# Designing a minibinder against a YbjN domain-containing protein

Target, the YbjN domain-containing protein of Acidithiobacillus ferrivorans: MRLLSEEEITLDVIRDVLKNVCHQVVEEDGSLWVSDESVSVGKKDGDSIVTFSFFIALPEHVDESTVRNVTLHCNDRYMFCKTIARDGYLEMYYQLDVAGGIFAHNIIHSIRRTSKIATGIVERLDALDLLNSGES

Starting minibinder, 91 residues: MKYEGLGSSPAEILATIREIAREGNPEGQVAHFPSPAVAFLVAHRAKQLLRRLDPDGDDPEVARLLEVARVLEREAFRRIIRTPEYQRFRR

Computed backbone of the complex, before any changes:
Amino acid sequence: MRLLSEEEITLDVIRDVLKNVCHQVVEEDGSLWVSDESVSVGKKDGDSIVTFSFFIALPEHVDESTVRNVTLHCNDRYMFCKTIARDGYLEMYYQLDVAGGIFAHNIIHSIRRTSKIATGIVERLDALDLLNSGES
Amino acid sequence: MKYEGLGSSPAEILATIREIAREGNPEGQVAHFPSPAVAFLVAHRAKQLLRRLDPDGDDPEVARLLEVARVLEREAFRRIIRTPEYQRFRR
């Protein structure tokens, strides 16, 4: 497996790595959308962090204390990622530090882990009935 | 608006994707969800359901609906990242 130097790790190279194992990888406004994983990938030029993100809609009327408790629970239960509340949705993101270089397969593993955690969060929120806004 | 999305059963999610496929222009259909985040999540859940229905990819109708869900999800993603709130956080 190829070792990528820190300087090589651009969004273009990340796209090429992911295209070898993913059905569709598309650039949108400086981020990648990776179809098979439903995950966005971001990297700013000049820093050493690759960010993988997933978005989880919240019901319109969910109260603030419930959002805080769910966010705390997700951050307590799942390693390697952070879940934060935004206006109307949760963003779950996983950050990979590429300082000093990484193997290309670490990028692939990171997005797969992000997707697996995201699926787990969605299933848990569904089980807690937090995704049911139109069925009550 | 037209599509509620959250709290939908698997059957309701698939019916939503079938309706979007019938109406056409899945990019434009994002506007008929309460938010792009709802459209994104519905599309994601639809893809999971469709992959389970046809894990080998042999059913052309499932393949067509998967593509509709992908287009919906991509546009929903685009709209999320273009919000001022998202852009401010990214910086």

The site centred on target strands bearing Trp33, Ser38, Phe54 and Phe55, flanked by acidic Glu28 and Asp29 and by a helix carrying Val122 and Asp126. The binder covered it mainly with helices 3, 4 and 5. All structures and outcomes here were computed, and none was checked by experiment.

## Helix 5 and the central strands

Step 1 made Tyr86Ser in binder helix 5, where the tyrosine had rested against target Phe55. Predicted binding was sharply reduced. Serine kept no stable contact, suggesting that it was too short to replace the ring on this aromatic surface.

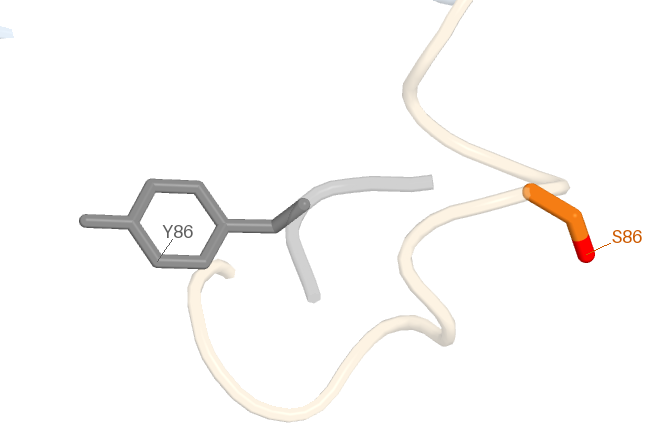
Tyr86Ser, with the old binder laid onto the new pose, the old side chain gray and the new orange; target residues, otherwise blue, are too distant to appear. The close-ups each come from a single predicted structure, whose polar contacts are dashed; the text follows the consensus of the predictions, so the two can differ.

Step 2 combined Gly7Asn + Glu12Asn + Leu41Trp + Phe77Asn. Gly7 had shared a backbone hydrogen bond with target Leu131, Glu12 lay near target Glu135, Leu41 touched target Val122 and Leu131, and Phe77 sat among target Glu28, Trp33, Ser40 and Phe55. The predicted effect was negative. Trp41 kept the leucine's partners, but Asn7 lost the backbone bond and Asn77 retained only target Trp33. Either loss could have contributed.

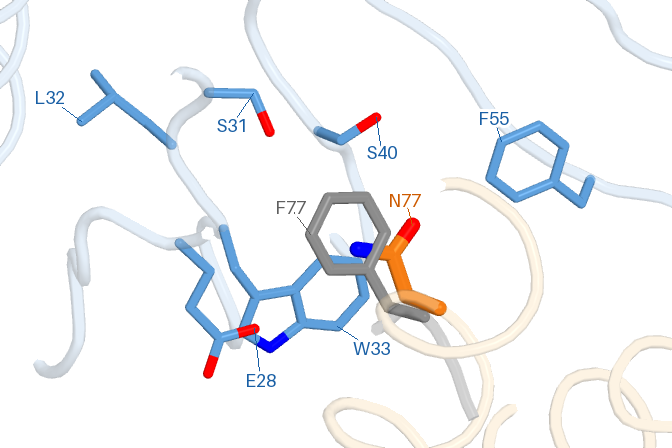
Phe77Asn beside target Glu28, Trp33, Ser40 and Phe55.

Step 3 introduced Gln48Glu + Arg52Phe + Arg90Gln. The first two residues had grazed target Thr119 and Glu123, respectively, while Arg90 in the tail hydrogen-bonded to target Ser31 and Lys44. The set was expected to hurt. Glu48 and Phe52 found no steady partners, and Gln90 kept only its backbone bond to target Lys44. Making the binder more negative may also have suited this acidic site poorly.

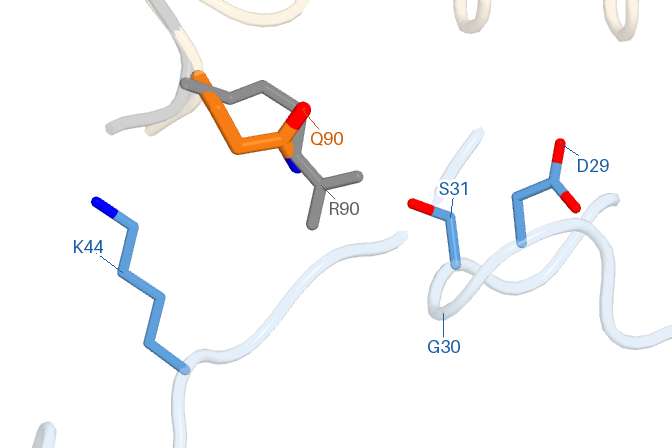
Arg90Gln near target Asp29, Ser31 and Lys44.

## Helix 4 and the charged edges

Step 4 tried Arg70Asn in helix 4, where arginine had brushed target Gln24, Trp33 and Ser35. Predicted binding was essentially unchanged, and the starting design remained the current lead. Asparagine only skimmed target Ser35, so one marginal contact had probably replaced another.

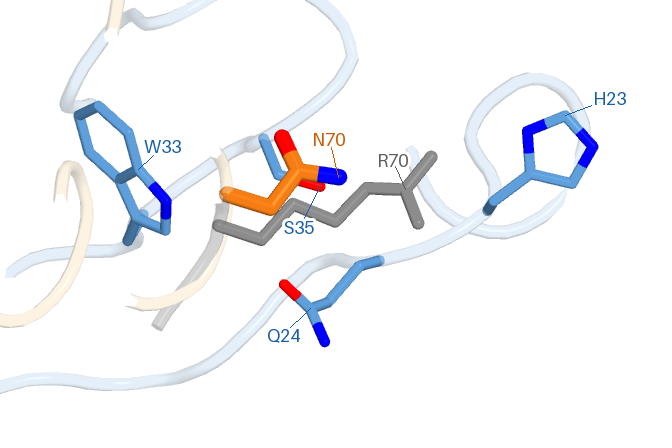
Arg70Asn with target His23, Gln24, Trp33 and Ser35.

Step 5 made Arg45Pro + Phe77Tyr + Arg82Val. The arginines had formed salt bridges with target Asp126 and Asp29, respectively, and Phe77 had lain against target Trp33 and Phe55. These mutations were predicted to impair binding severely. The binder could not be placed reliably, leaving its contacts unknown. Proline within helix 3 was one suspect, since it interrupts helical hydrogen bonding.

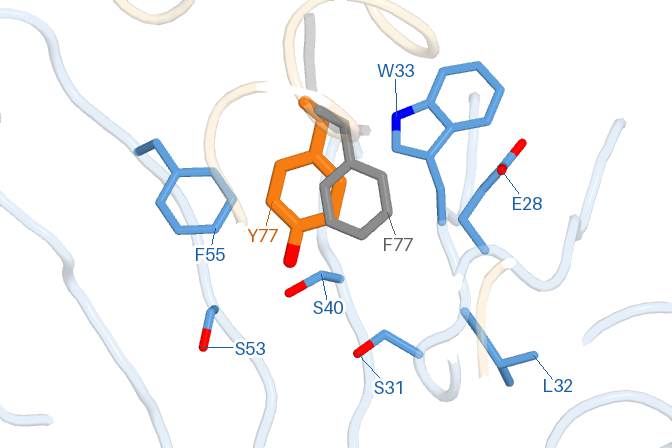
Phe77Tyr, laid onto the earlier design's pose, among target Glu28, Trp33, Ser40 and Phe55.

Step 6 brought Arg51Trp + Glu85Gln + Phe89Ile. Arg51 had lightly touched target Ser35 and Asp36, Glu85 had hydrogen-bonded to target Arg86 and Asp87, and Phe89 had leaned on target Arg86. The predicted effect was strongly negative. No dependable arrangement of the complex emerged, so contacts could not explain the result.

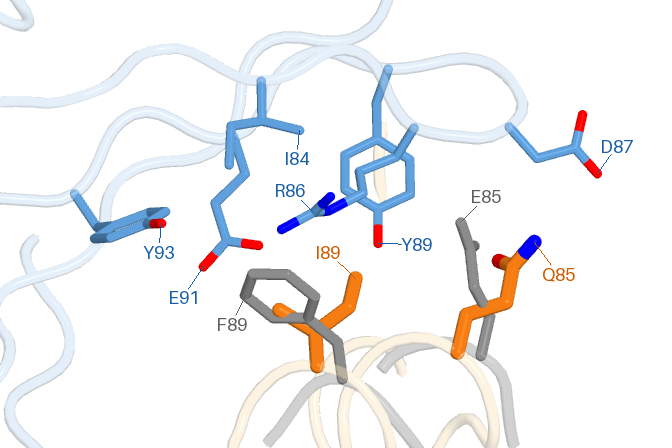
Glu85Gln + Phe89Ile near target Arg86, Asp87 and Tyr89.

Step 7 tested Glu4Asp + Arg82Ile + Phe89Leu. Glu4 had just reached target Gly134, Arg82 had paired with target Asp29, and Phe89 had met target Arg86. Predicted binding was reduced. Ile82 and Leu89 still touched the same partners, but the salt bridge to target Asp29 disappeared, as did one between binder Arg78 and target Glu28. Weaker charge pairing was a plausible cause.

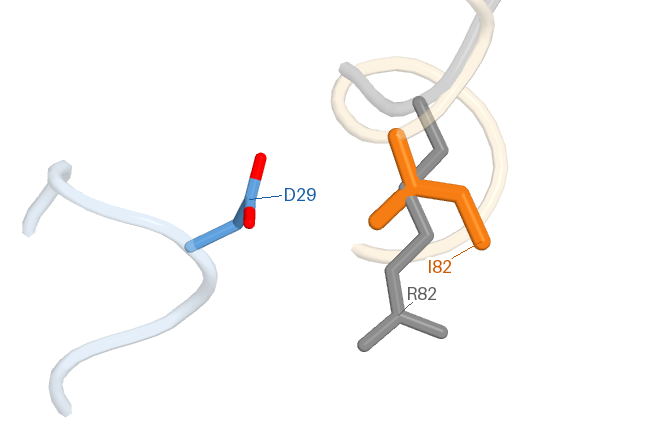
Arg82Ile opposite target Asp29.

Step 8 combined Arg74Lys + Phe77Asp + Glu85Ile. Arg74 had covered target Val26 and Trp33 and paired with target Glu28, Phe77 had occupied the central strands, and Glu85 had contacted target Arg86 and Asp87. This was expected to hurt greatly. The binder's position became uncertain, though an aspartate would plausibly be unwelcome among aromatic rings and beside target Glu28.

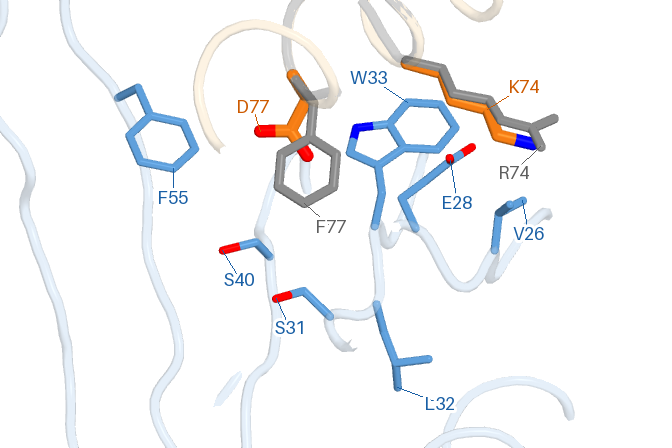
Phe77Asp + Arg74Lys, laid onto the earlier design's pose, with target Val26, Glu28, Trp33 and Phe55.

## Helix 3 and the surface around target Val122

Step 9 made Leu41Thr in helix 3, where leucine had contacted target Val122 and Leu131. Predicted binding improved, and this design became the current lead. Threonine hydrogen-bonded to the backbone of target Ala57, suggesting that a small polar side chain able to engage the strand suited this spot better than leucine.

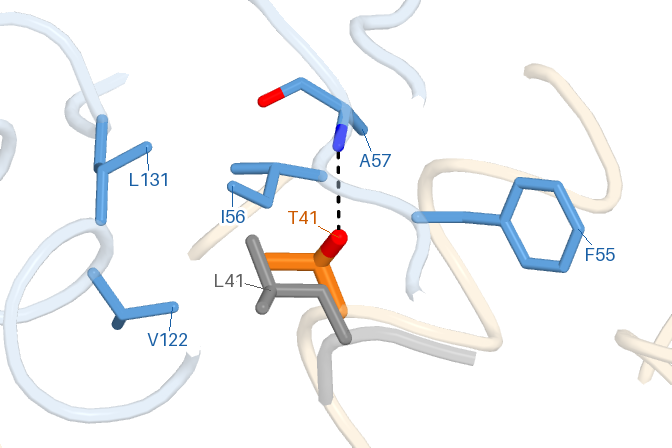
Leu41Thr with target Ile56, Ala57, Val122 and Leu131.

Step 10 added Leu6Phe + Arg45Phe + Arg74Ile + Tyr86Gln to that lead. Leu6 had touched target Ala57, Pro59 and Leu131, the arginines had formed salt bridges with target Asp126 and Glu28, and Tyr86 had met target Phe55. Predicted binding fell steeply. The three new hydrophobic residues all made contact, but both salt bridges vanished and Gln86 had no steady partner. That last loss echoed step 1 and may explain part of the drop.

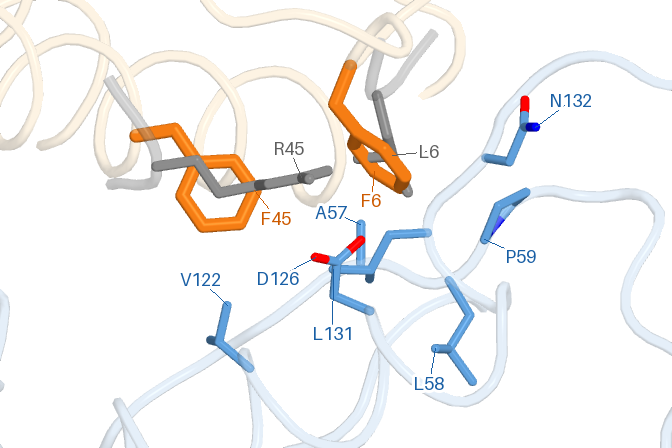
Leu6Phe + Arg45Phe near target Ala57, Pro59, Val122, Asp126 and Leu131.

Step 11 tried His44Phe + Ile80Val + Tyr86Phe. His44 had hydrogen-bonded to target Ser38 and touched target Phe54 and Val122. Ile80 and Tyr86 had shared target Phe55, with Ile80 also reaching target Tyr89. The combination was predicted to impair binding markedly. Phe44 kept the histidine's neighbours without its hydrogen bond, Val80 lost target Tyr89, and Phe86 left target Phe55. A ring alone may not have sufficed at position 86, although no mutation was isolated.

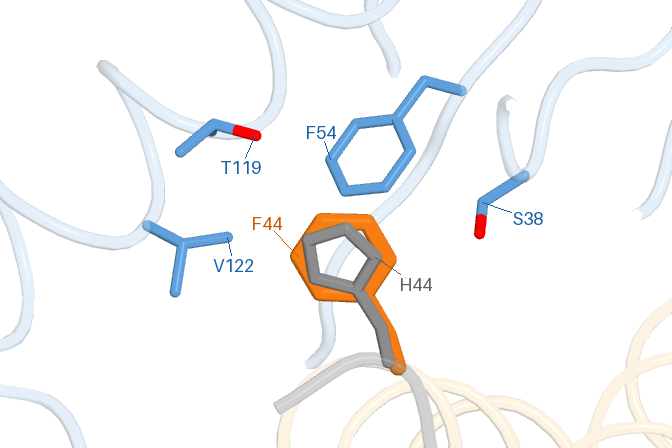
His44Phe among target Ser38, Phe54, Thr119 and Val122.

Step 12 made Leu6Val + His44Phe + Phe89His. Leu6 had lain along target Ala57, Pro59 and Leu131, His44 between target Ser38, Phe54 and Val122, and Phe89 against target Arg86. The predicted effect was positive, and all three joined Thr41 in the current lead. Val6 kept target Ala57 and Pro59, Phe44 additionally reached target Thr119, and His89 gained a hydrogen bond to target Arg86. Fuller packing or the new bond may have helped. Because His44Phe appeared in both steps, the loss in step 11 more likely involved position 80 or 86.

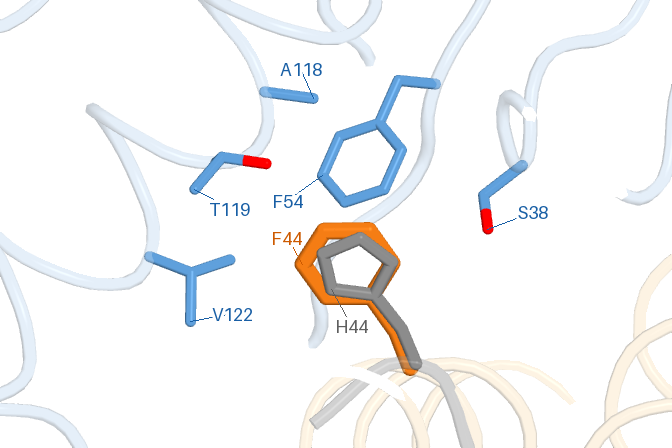
His44Phe among target Ser38, Phe54, Ala118, Thr119 and Val122.

Step 13 introduced Phe40Met + Gln48Leu + Arg70Glu + Ile80Phe. Phe40 had covered target Trp33, Phe54 and Phe55, and Ile80 had also touched target Phe55. Gln48 had only skimmed the target helix, and Arg70 target Ser35. The set was expected to help and was carried into the current lead. Met40 retained target Phe55, Phe80 spanned target Phe55 and Tyr89, Leu48 settled against target Thr119 and Val122, and Glu70 hydrogen-bonded to target His23. Firmer contacts at two marginal positions may have contributed, as may the redistributed aromatic bulk.

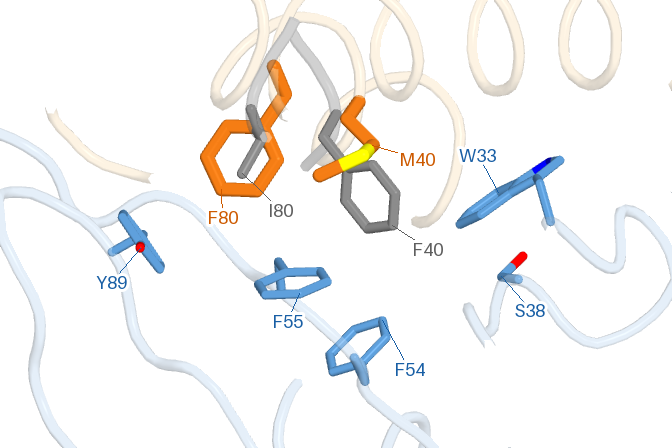
Phe40Met + Ile80Phe with target Trp33, Phe54, Phe55 and Tyr89.

## The polar rim

Step 14 tested Arg45Val, where arginine had paired with target Asp126 and touched target Leu131. The predicted effect was about neutral, and the mutation was not kept. Valine only grazed target Val122 and Leu131. The salt bridge apparently added little, perhaps because water competes for such charges.

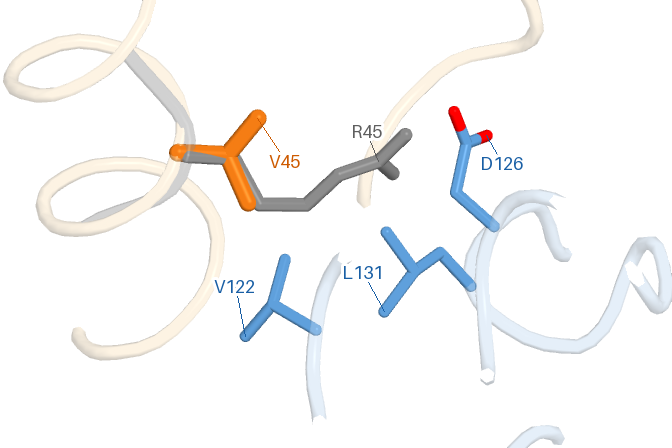
Arg45Val beside target Val122, Asp126 and Leu131.

Step 15 made Arg88Leu in helix 5, where arginine had formed a salt bridge with target Asp87. Predicted binding hardly moved, so the current lead stood. Leucine had no lasting contact, implying that this bridge was also dispensable.

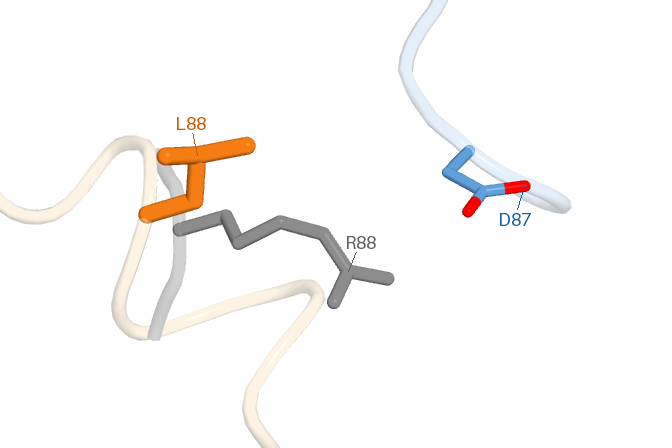
Arg88Leu opposite target Asp87.

Step 16 combined Glu70Tyr + Glu73His + His89Tyr, whose old residues had hydrogen-bonded to target His23, Ser38 and Arg86, respectively. The set was expected neither to help nor to hurt appreciably and was not adopted. Tyr70 and His73 lost those bonds, though His73 still lay against target Trp33 and Ser38, while binder Tyr89 bonded to target Asp87 instead. Gains and losses may have cancelled.

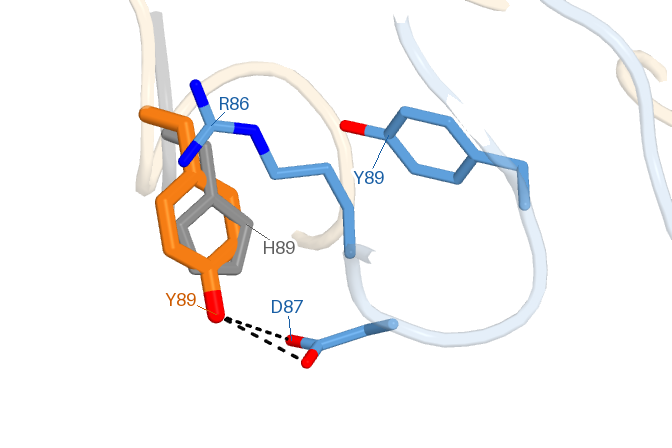
Binder His89Tyr near target Arg86, Asp87 and Tyr89.

## The whole interface

The best design came from step 13, with predicted binding greatly improved over the start. It carried Leu6Val + Phe40Met + Leu41Thr + His44Phe + Gln48Leu + Arg70Glu + Ile80Phe + Phe89His.

Final sequence: MKYEGVGSSPAEILATIREIAREGNPEGQVAHFPSPAVAMTVAFRAKLLLRRLDPDGDDPEVARLLEVAEVLEREAFRRFIRTPEYQRHRR

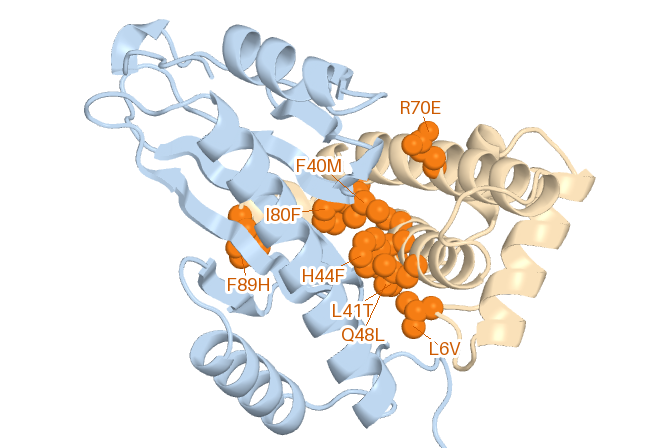
The final complex, with the target pale blue, the binder pale orange and side chains that differ from the start as orange spheres.

The predictions favored hydrophobic and aromatic cover for the target's central strands, supplied by binder Met40, Phe77, Phe80 and Tyr86, with Phe44 and Leu48 against target Val122. They also favored a small hydrogen-bonding residue at binder position 41, facing the backbone of target Ala57. Single mutations supported Thr41 and Tyr86, whereas the other preferences, including hydrogen-bonding residues at binder positions 70 and 89, were inferred from combinations.

The predictions argued against replacing binder Tyr86 and, less directly, against replacing Phe77, putting proline in helix 3 or removing the arginines facing target Glu28 and Asp29. Binder positions 45 and 88 were more forgiving, each giving up a salt bridge for an aliphatic side chain with little change in predicted binding.